Mutating a minibinder against a DUF4280 protein

A methionine in a loop, flanked by isoleucines and a proline, marks the site on our target, a DUF4280 domain-containing protein from Eubacteriales. All structures and changes in binding here come from computer prediction, with nothing measured at the bench.

The target sequence: MKDKLETVDGVALSCSMGSCSCCLKVPASRSTDEEGKRQATVMDYKPGVNITSFGTCTRMTPPQPCVPVVLIPWMIKDKKIKMNGDIALSDQCVLSCLCGGVIGLDNI

The starting binder, 92 residues long: SEALELNIENFLRAYAKIKSRKEKERHVAGFLISLRVLFPDDFGRMAREFAREFARKNGVDSKKALRAVSGARRDTSDKRLEKIARAMVDLQ

Predicted starting complex, target first:
């Protein structure tokens, strides 16, 4: 039985200060799972590679175009998830943008 | 905790690939700021654990690394955390 939450290429992300979601991009070179999908990991965090823009950033007045400033891998909020190899990205992970936003999976 | 240990390990693995001192400082500061924002109640403890692992992985004196982060609290400003990060990188 699969009890862990798995996140794949194309999953929707949202930023707490953003105007819209963006889709996570997992590099095309990553091997696929049994369902033909590329599994996202906590190392899929780089602007211009794995994430793009959340529209506009409301941290500023007036709001400015979102240019994420992300310097660290996804942070795990809950200590219970362990995997062989790289850690799978899940809804227990958040990503800090140094402009003030917190990025997470768009749980819909 | 296990989550903190993984977060530190993931960061330090990425950090090891950084060559520029200025980028090292930015990344360490980013990690400390993120810990404070995401885990404010535990930030001081987490910063000390980070300092221990940073010292071990980079071959620097753990007592000096712990001293560098000793003032880190949930109300520590971004500017102060940037200074702490510089102090940690200077140990290398």
């Amino acid at each position: 039985m699969k009890d862990k939450l798995e996140t794949v290429d194309g999953v929707a992300l949202s930023c707490s200060m953003g105007s819209c979601s963006c889709c996570l991009k997992v590099p095309a070179s990553r091997s696929t799972d049994e369902e033909g999908k590329r599994q996202a990991t906590v190392m899929d965090y780089k602007p211009g590679v794995n994430i793009t823009s959340f529209g506009t950033c409301t941290r500023m007045t007036p709001p400015q175009p979102c240019v994420p400033v992300v310097l660290i891998p996804w942070m795990i909020k809950d200590k219970k998830i362990k995997m062989n190899g790289d850690i799978a990205l899940s809804d227990q992970c958040v990503l800090s943008c140094l402009c003030g936003g917190v990025i997470g999976l768009d749980n819909i | 905790s296990e989550a903190l240990e993984l977060n530190i390990e993931n960061f330090l693995r990425a950090y090891a690939k950084i060559k520029s001192r200025k980028e090292k400082e930015r990344h360490v500061a980013g990690f400390l700021i993120s810990l404070r924002v995401l885990f404010p109640d535990d930030f001081g403890r987490m910063a000390r654990e980070f300092a221990r692992e940073f010292a071990r992985k980079n071959g620097v004196d753990s007592k000096k690394a712990l001293r560098a982060v000793s003032g880190a609290r949930r109300d520590t400003s971004d500017k102060r955390l940037e200074k702490i990060a510089r102090a940690m990188v200077d140990l290398q």

That methionine is the target's M75. From binder helix 2, F31, L35 and L38 gather around it, while R26 and H27 meet target L71. From helix 1, A3, L6 and N7 lie against target I76. Each variant is made from the incumbent, the best design so far, and compared with it. Mutations carry forward only when their variant becomes the incumbent.

What happens with N to F at position 7 and H to M at 27? The calculation strongly disfavors the pair. Binder N7 normally hydrogen bonds to the backbone of target I76, and H27 touches target L71. The variant has no reliable placement, though phenylalanine's inability to form a side-chain hydrogen bond is a plausible cause.

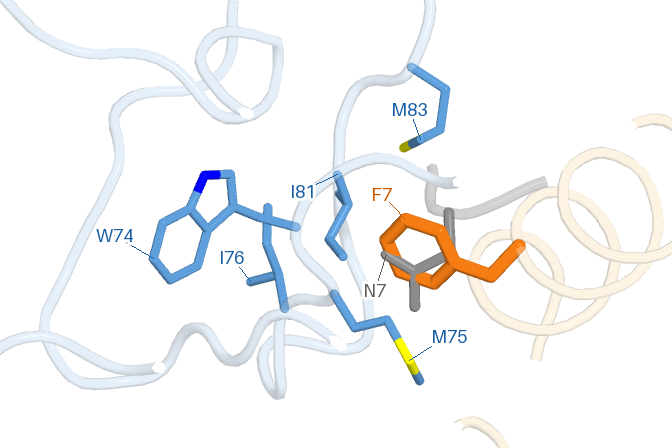
N7F near target M75 and I76, with the old side chain gray, the new one orange and target residues blue. Dashes in these pictures mark polar contacts in a single prediction; the description keeps to bonds found in a majority of the models.

How about F to I at position 11 and L to I at 38? The modelled interaction gets weaker. Binder position 11 still meets target I72, and 38 still meets target M75 and V94, but binder H27 leaves target L71. Isoleucine branches close to the backbone and may fit these helices less well.

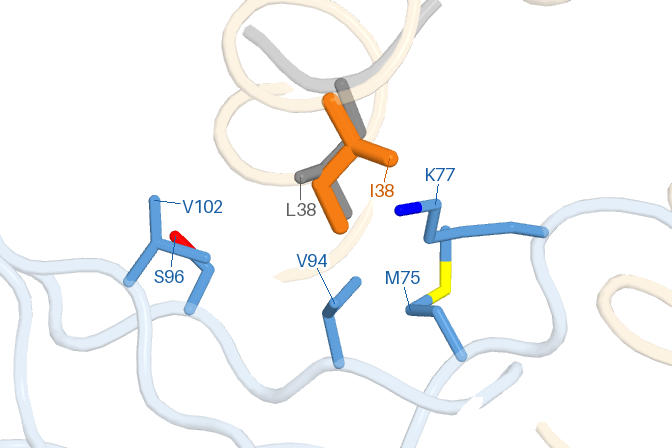
L38I beside target M75, K77 and V94.

What follows from S to H at position 34 and L to K at 38? This is computed to be highly unfavorable. Where serine only grazed the target, H34 rests on its I72 and M75 and hydrogen bonds to its S96. However, K38 gives up leucine's contacts with target M75 and V94, suggesting that this nonpolar patch rejects a charge.

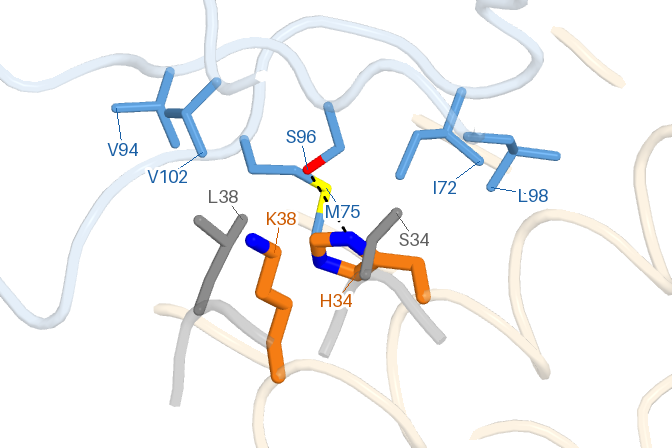
S34H and L38K with target M75, V94 and S96.

How does the binder respond to A to Q at position 14 and R to Q at 26? The variant is disfavored by the calculation. The binder shifts, with Q14 reaching target I72 and position 26 trading target L71 for L98. Binder N7 and N10 lose packing against target I76 and M43, respectively, which may outweigh the gains.

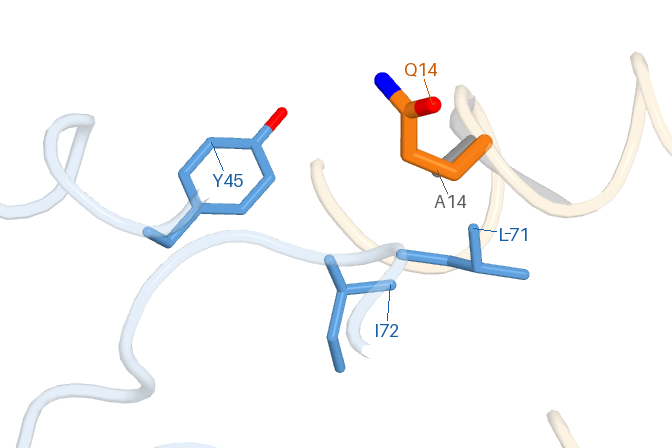
A14Q near target L71 and I72, with the old binder overlaid on the new pose.

What about L to F at position 12, Y to F at 15 and M to A at 46? The modelled interaction is essentially unchanged, and the starting design stays. None of these positions consistently touches the target, before or after. The pose moves, with gains and losses elsewhere that apparently balance.

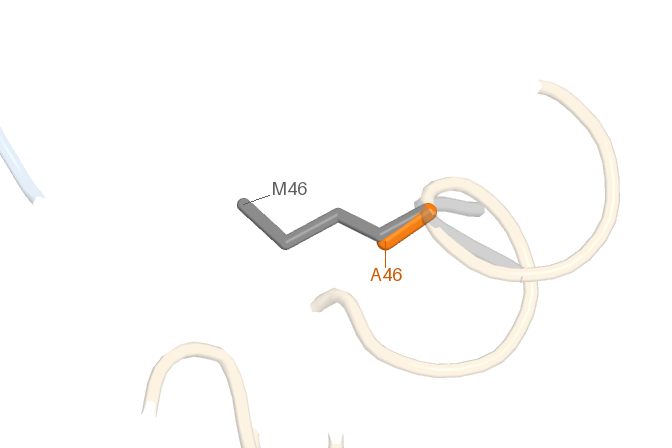
M46A with no target residue nearby, the old binder overlaid on the new pose.

What comes of N to H at position 7, S to G at 34 and L to I at 38? The combination is computed to be unfavorable. H7 keeps the hydrogen bond to target I76, I38 adds contacts with target I76 and K77, and position 34 still only skims the surface. As the pose shifts, binder A3 and L6 release target I76. That loss, or glycine loosening helix 2, could be responsible.

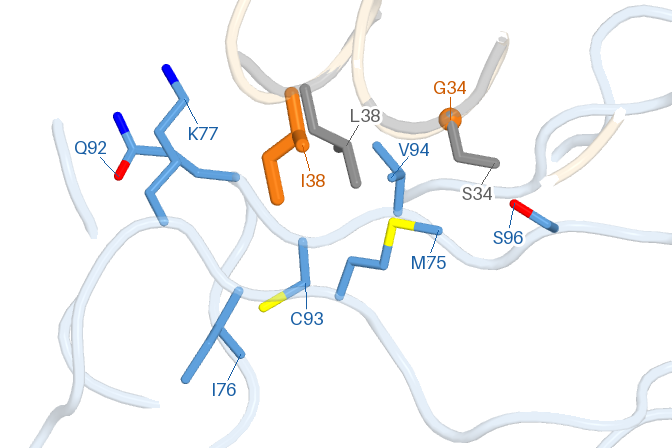
L38I and S34G near target M75 and V94, with the old binder overlaid on the new pose.

How do A to G at position 29, L to M at 35 and M to A at 46 fare? The modelled interaction gets stronger, making this variant the incumbent. Positions 29 and 46 have no lasting target contact, and M35 touches target M75 less than leucine did. The benefit may be indirect: the binder resettles, bringing A3 against target K77 and D78, and H27 against target L98. No single mutation can take the credit.

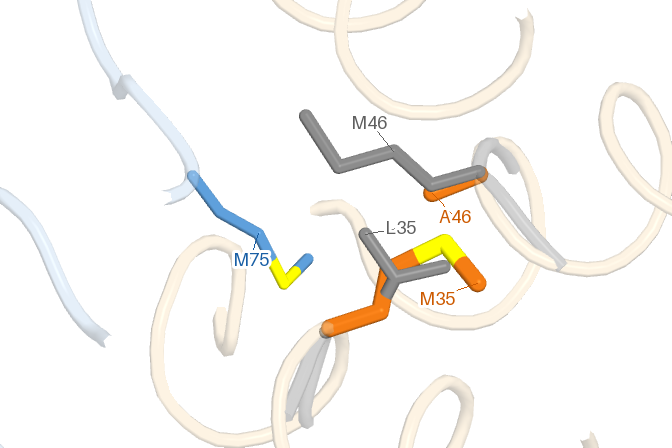
L35M and M46A with target M75, the old binder overlaid on the new pose.

What if N goes to M at position 7, H to G at 27 and S to D at 34? The result is computed to be very unfavorable, with no dependable pose. In the incumbent, N7 and S34 hydrogen bond to target I76 and S96, respectively, while H27 lies against target L71 and L98. Replacing all three probably disturbs too many supports.

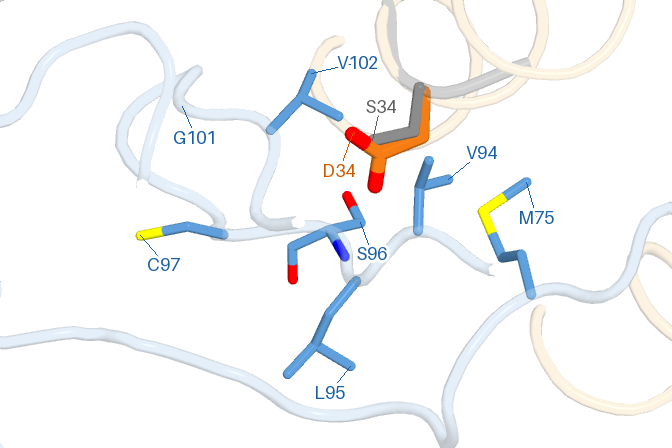
S34D near target M75 and S96, with the variant overlaid on the earlier pose.

What is the effect of N to R at position 10, F to L at 31 and L to H at 38? The calculation heavily disfavors them and cannot place the binder with confidence. Beforehand, N10 meets target P73, while F31 and L38 share target M75. A smaller side chain at 31 and a more polar one at 38 may cover that methionine poorly.

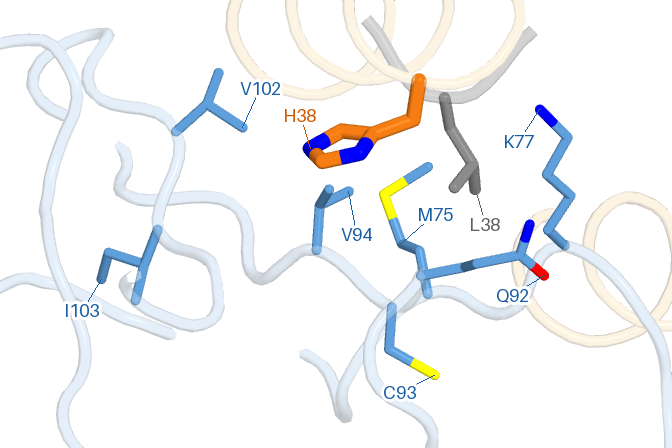
L38H near target M75 and V94, with the variant overlaid on the earlier pose.

Where do A to S at position 3 and I to K at 33 lead? They are favored by the calculation and join the incumbent. S3 keeps alanine's contacts with target I76 and D78, though not K77, and binder N10 gains target I72. Position 33, formerly brushing target G100 and V102, now puts a positive charge near target R59. Like charges repel, so the contacts do not readily explain the gain.

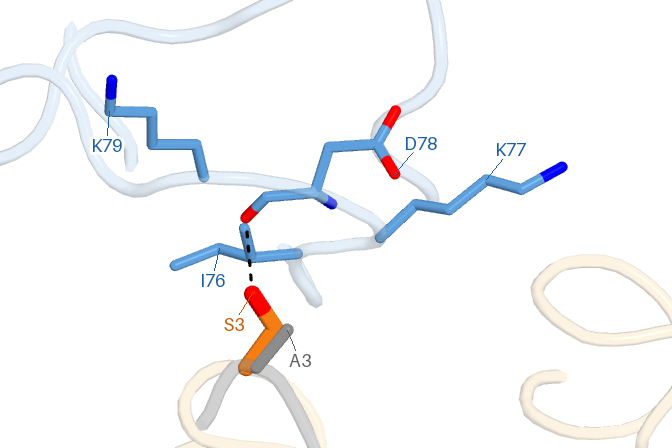
A3S beside target I76, K77 and D78.

What about N to F at position 7 with R to Y at 26? The modelled interaction gets much weaker, and the pose is uncertain. Both the N7 hydrogen bond to target I76 and the R26 contact with target L98 are at stake. This echoes the earlier F7 variant, casting suspicion on position 7.

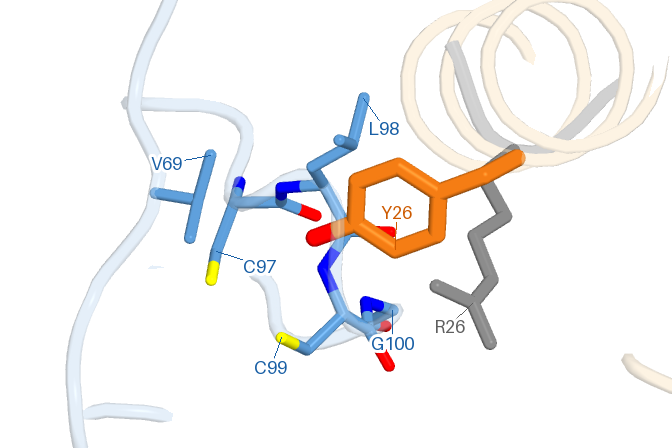
R26Y near target L98, with the variant overlaid on the earlier pose.

How do A to W at position 14, I to F at 18 and E to D at 82 compare? They are computed to be markedly unfavorable. W14 settles on target I72, which alanine only grazed, and F18 keeps target L71. Yet binder N10 and F31 lose target I72, perhaps crowded out by tryptophan, and the shorter D82 in helix 5 drops the salt bridge to target R59.

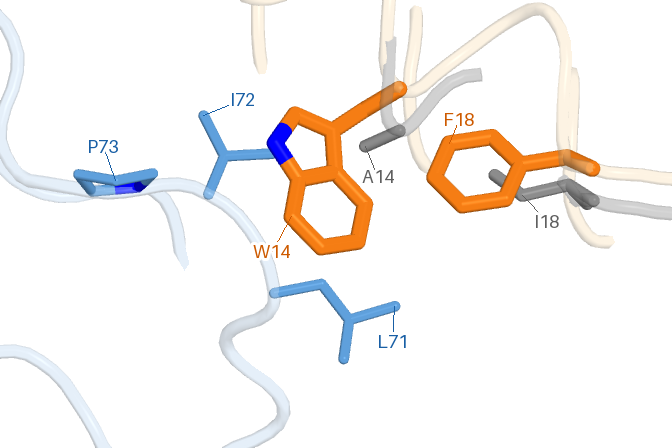
A14W and I18F beside target L71, I72 and P73.

What do E to D at position 2 and L to R at 38 bring? The variant is strongly disfavored by the calculation. Position 2 stays clear of the interface. R38 retains target M75 and V94 but loses I76 and K77, and the binder shifts. A long, charged side chain seems a poor substitute for leucine here.

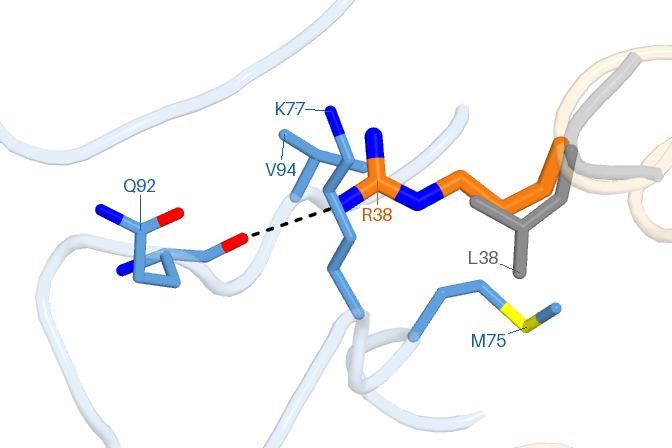
L38R near target M75 and V94, with the old binder overlaid on the new pose.

And E to M at position 2, F to H at 31 and L to D at 38? A far weaker modelled interaction results, without a trustworthy pose. E2 has no regular target partner, but F31 covers target I72 and M75, and L38 also touches that methionine. Burying polar replacements there is probably costly.

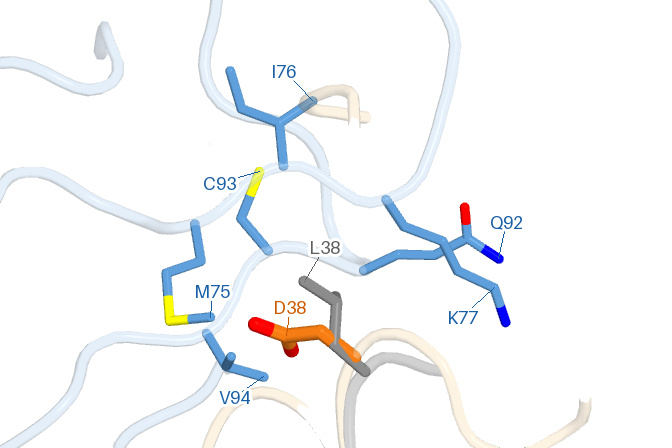
L38D near target M75 and V94, with the variant overlaid on the earlier pose.

What changes with E to I at position 2, F to Y at 39 and E to D at 82? The calculation disfavors this set by a wide margin. Position 2 remains out of contact, and D82 keeps the salt bridge to target R59. Y39, in a loop, stays on target K77 and adds a hydrogen bond to the backbone of target I76. Binder I18 loses target L71, but that hardly explains so large a drop.

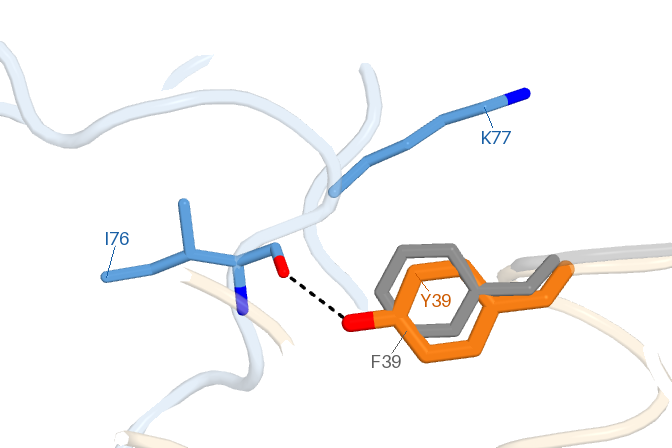
F39Y beside target I76 and K77.

How about K to W at position 33, L to I at 38 and E to D at 82? The modelled interaction gets much weaker. W33 replaces the like-charge pairing with packing against target M17, R59 and G101, while I38 and D82 keep their predecessors' partners. Apart from binder N10 leaving target I72, the contacts offer little explanation.

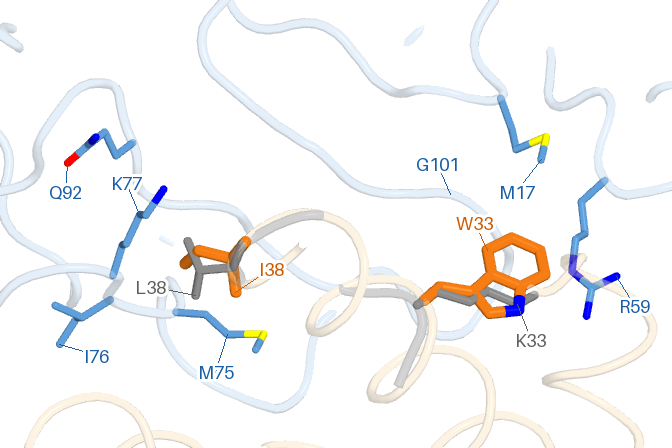
L38I and K33W with target M17, R59 and M75.

What results from N to V at position 7, F to W at 31 and K to W at 33? This is computed to be highly unfavorable, and no convincing pose emerges. Valine's side chain cannot hydrogen bond to target I76, and tryptophans may be too bulky where F31 meets target I72 and M75 and where K33 approaches target R59.

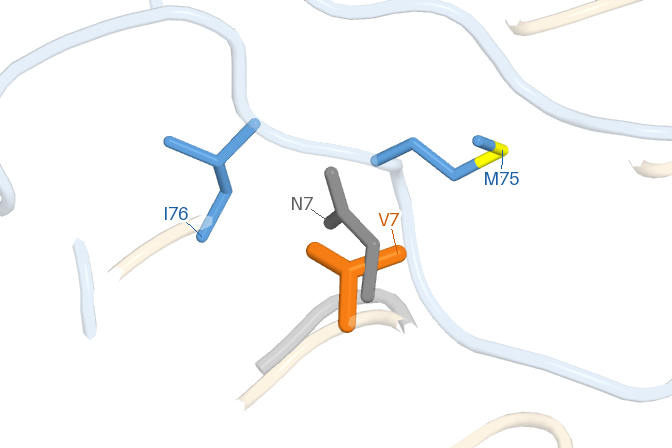
N7V near target M75 and I76, with the variant overlaid on the earlier pose.

The best design overall carries A to S at position 3, A to G at 29, I to K at 33, L to M at 35 and M to A at 46. Its interface is confidently modelled, and its predicted interaction is stronger than the starting binder's.

Its sequence: SESLELNIENFLRAYAKIKSRKEKERHVGGFLKSMRVLFPDDFGRAAREFAREFARKNGVDSKKALRAVSGARRDTSDKRLEKIARAMVDLQ

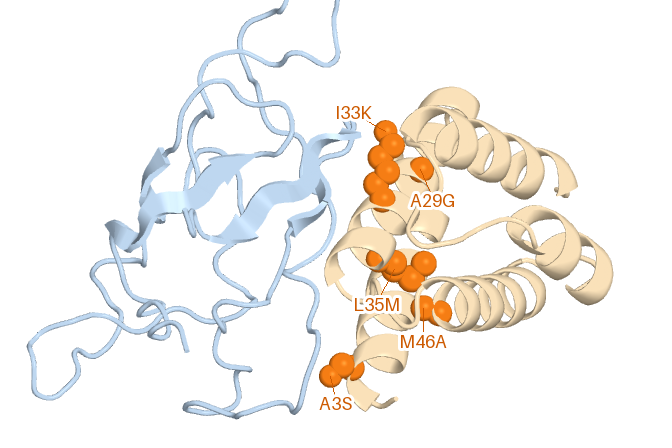
The final complex, with the target pale blue, the binder pale orange and mutated side chains as orange spheres.

What does this target want? The predictions favor nonpolar cover for its I72, M75 and V94, supplied by phenylalanine at binder position 31 and leucine at 38. Around that core they favor compact polar side chains, with N7 hydrogen bonding to the backbone of target I76 and S34 to target S96, which the binder's G30 backbone also engages. Binder H27 spans target L71 and L98, and E82 pairs with target R59.

The predictions argue against charged or polar residues at binder position 38, and even isoleucine fares poorly there. Variants that replace N7 or F31, or shorten E82 to aspartate, are also consistently disfavored. These lessons are inferences, since mutations always come in groups. Added contacts alone are a poor guide, as both favored variants alter positions at the edge of the interface or away from it while keeping N7, F31 and L38.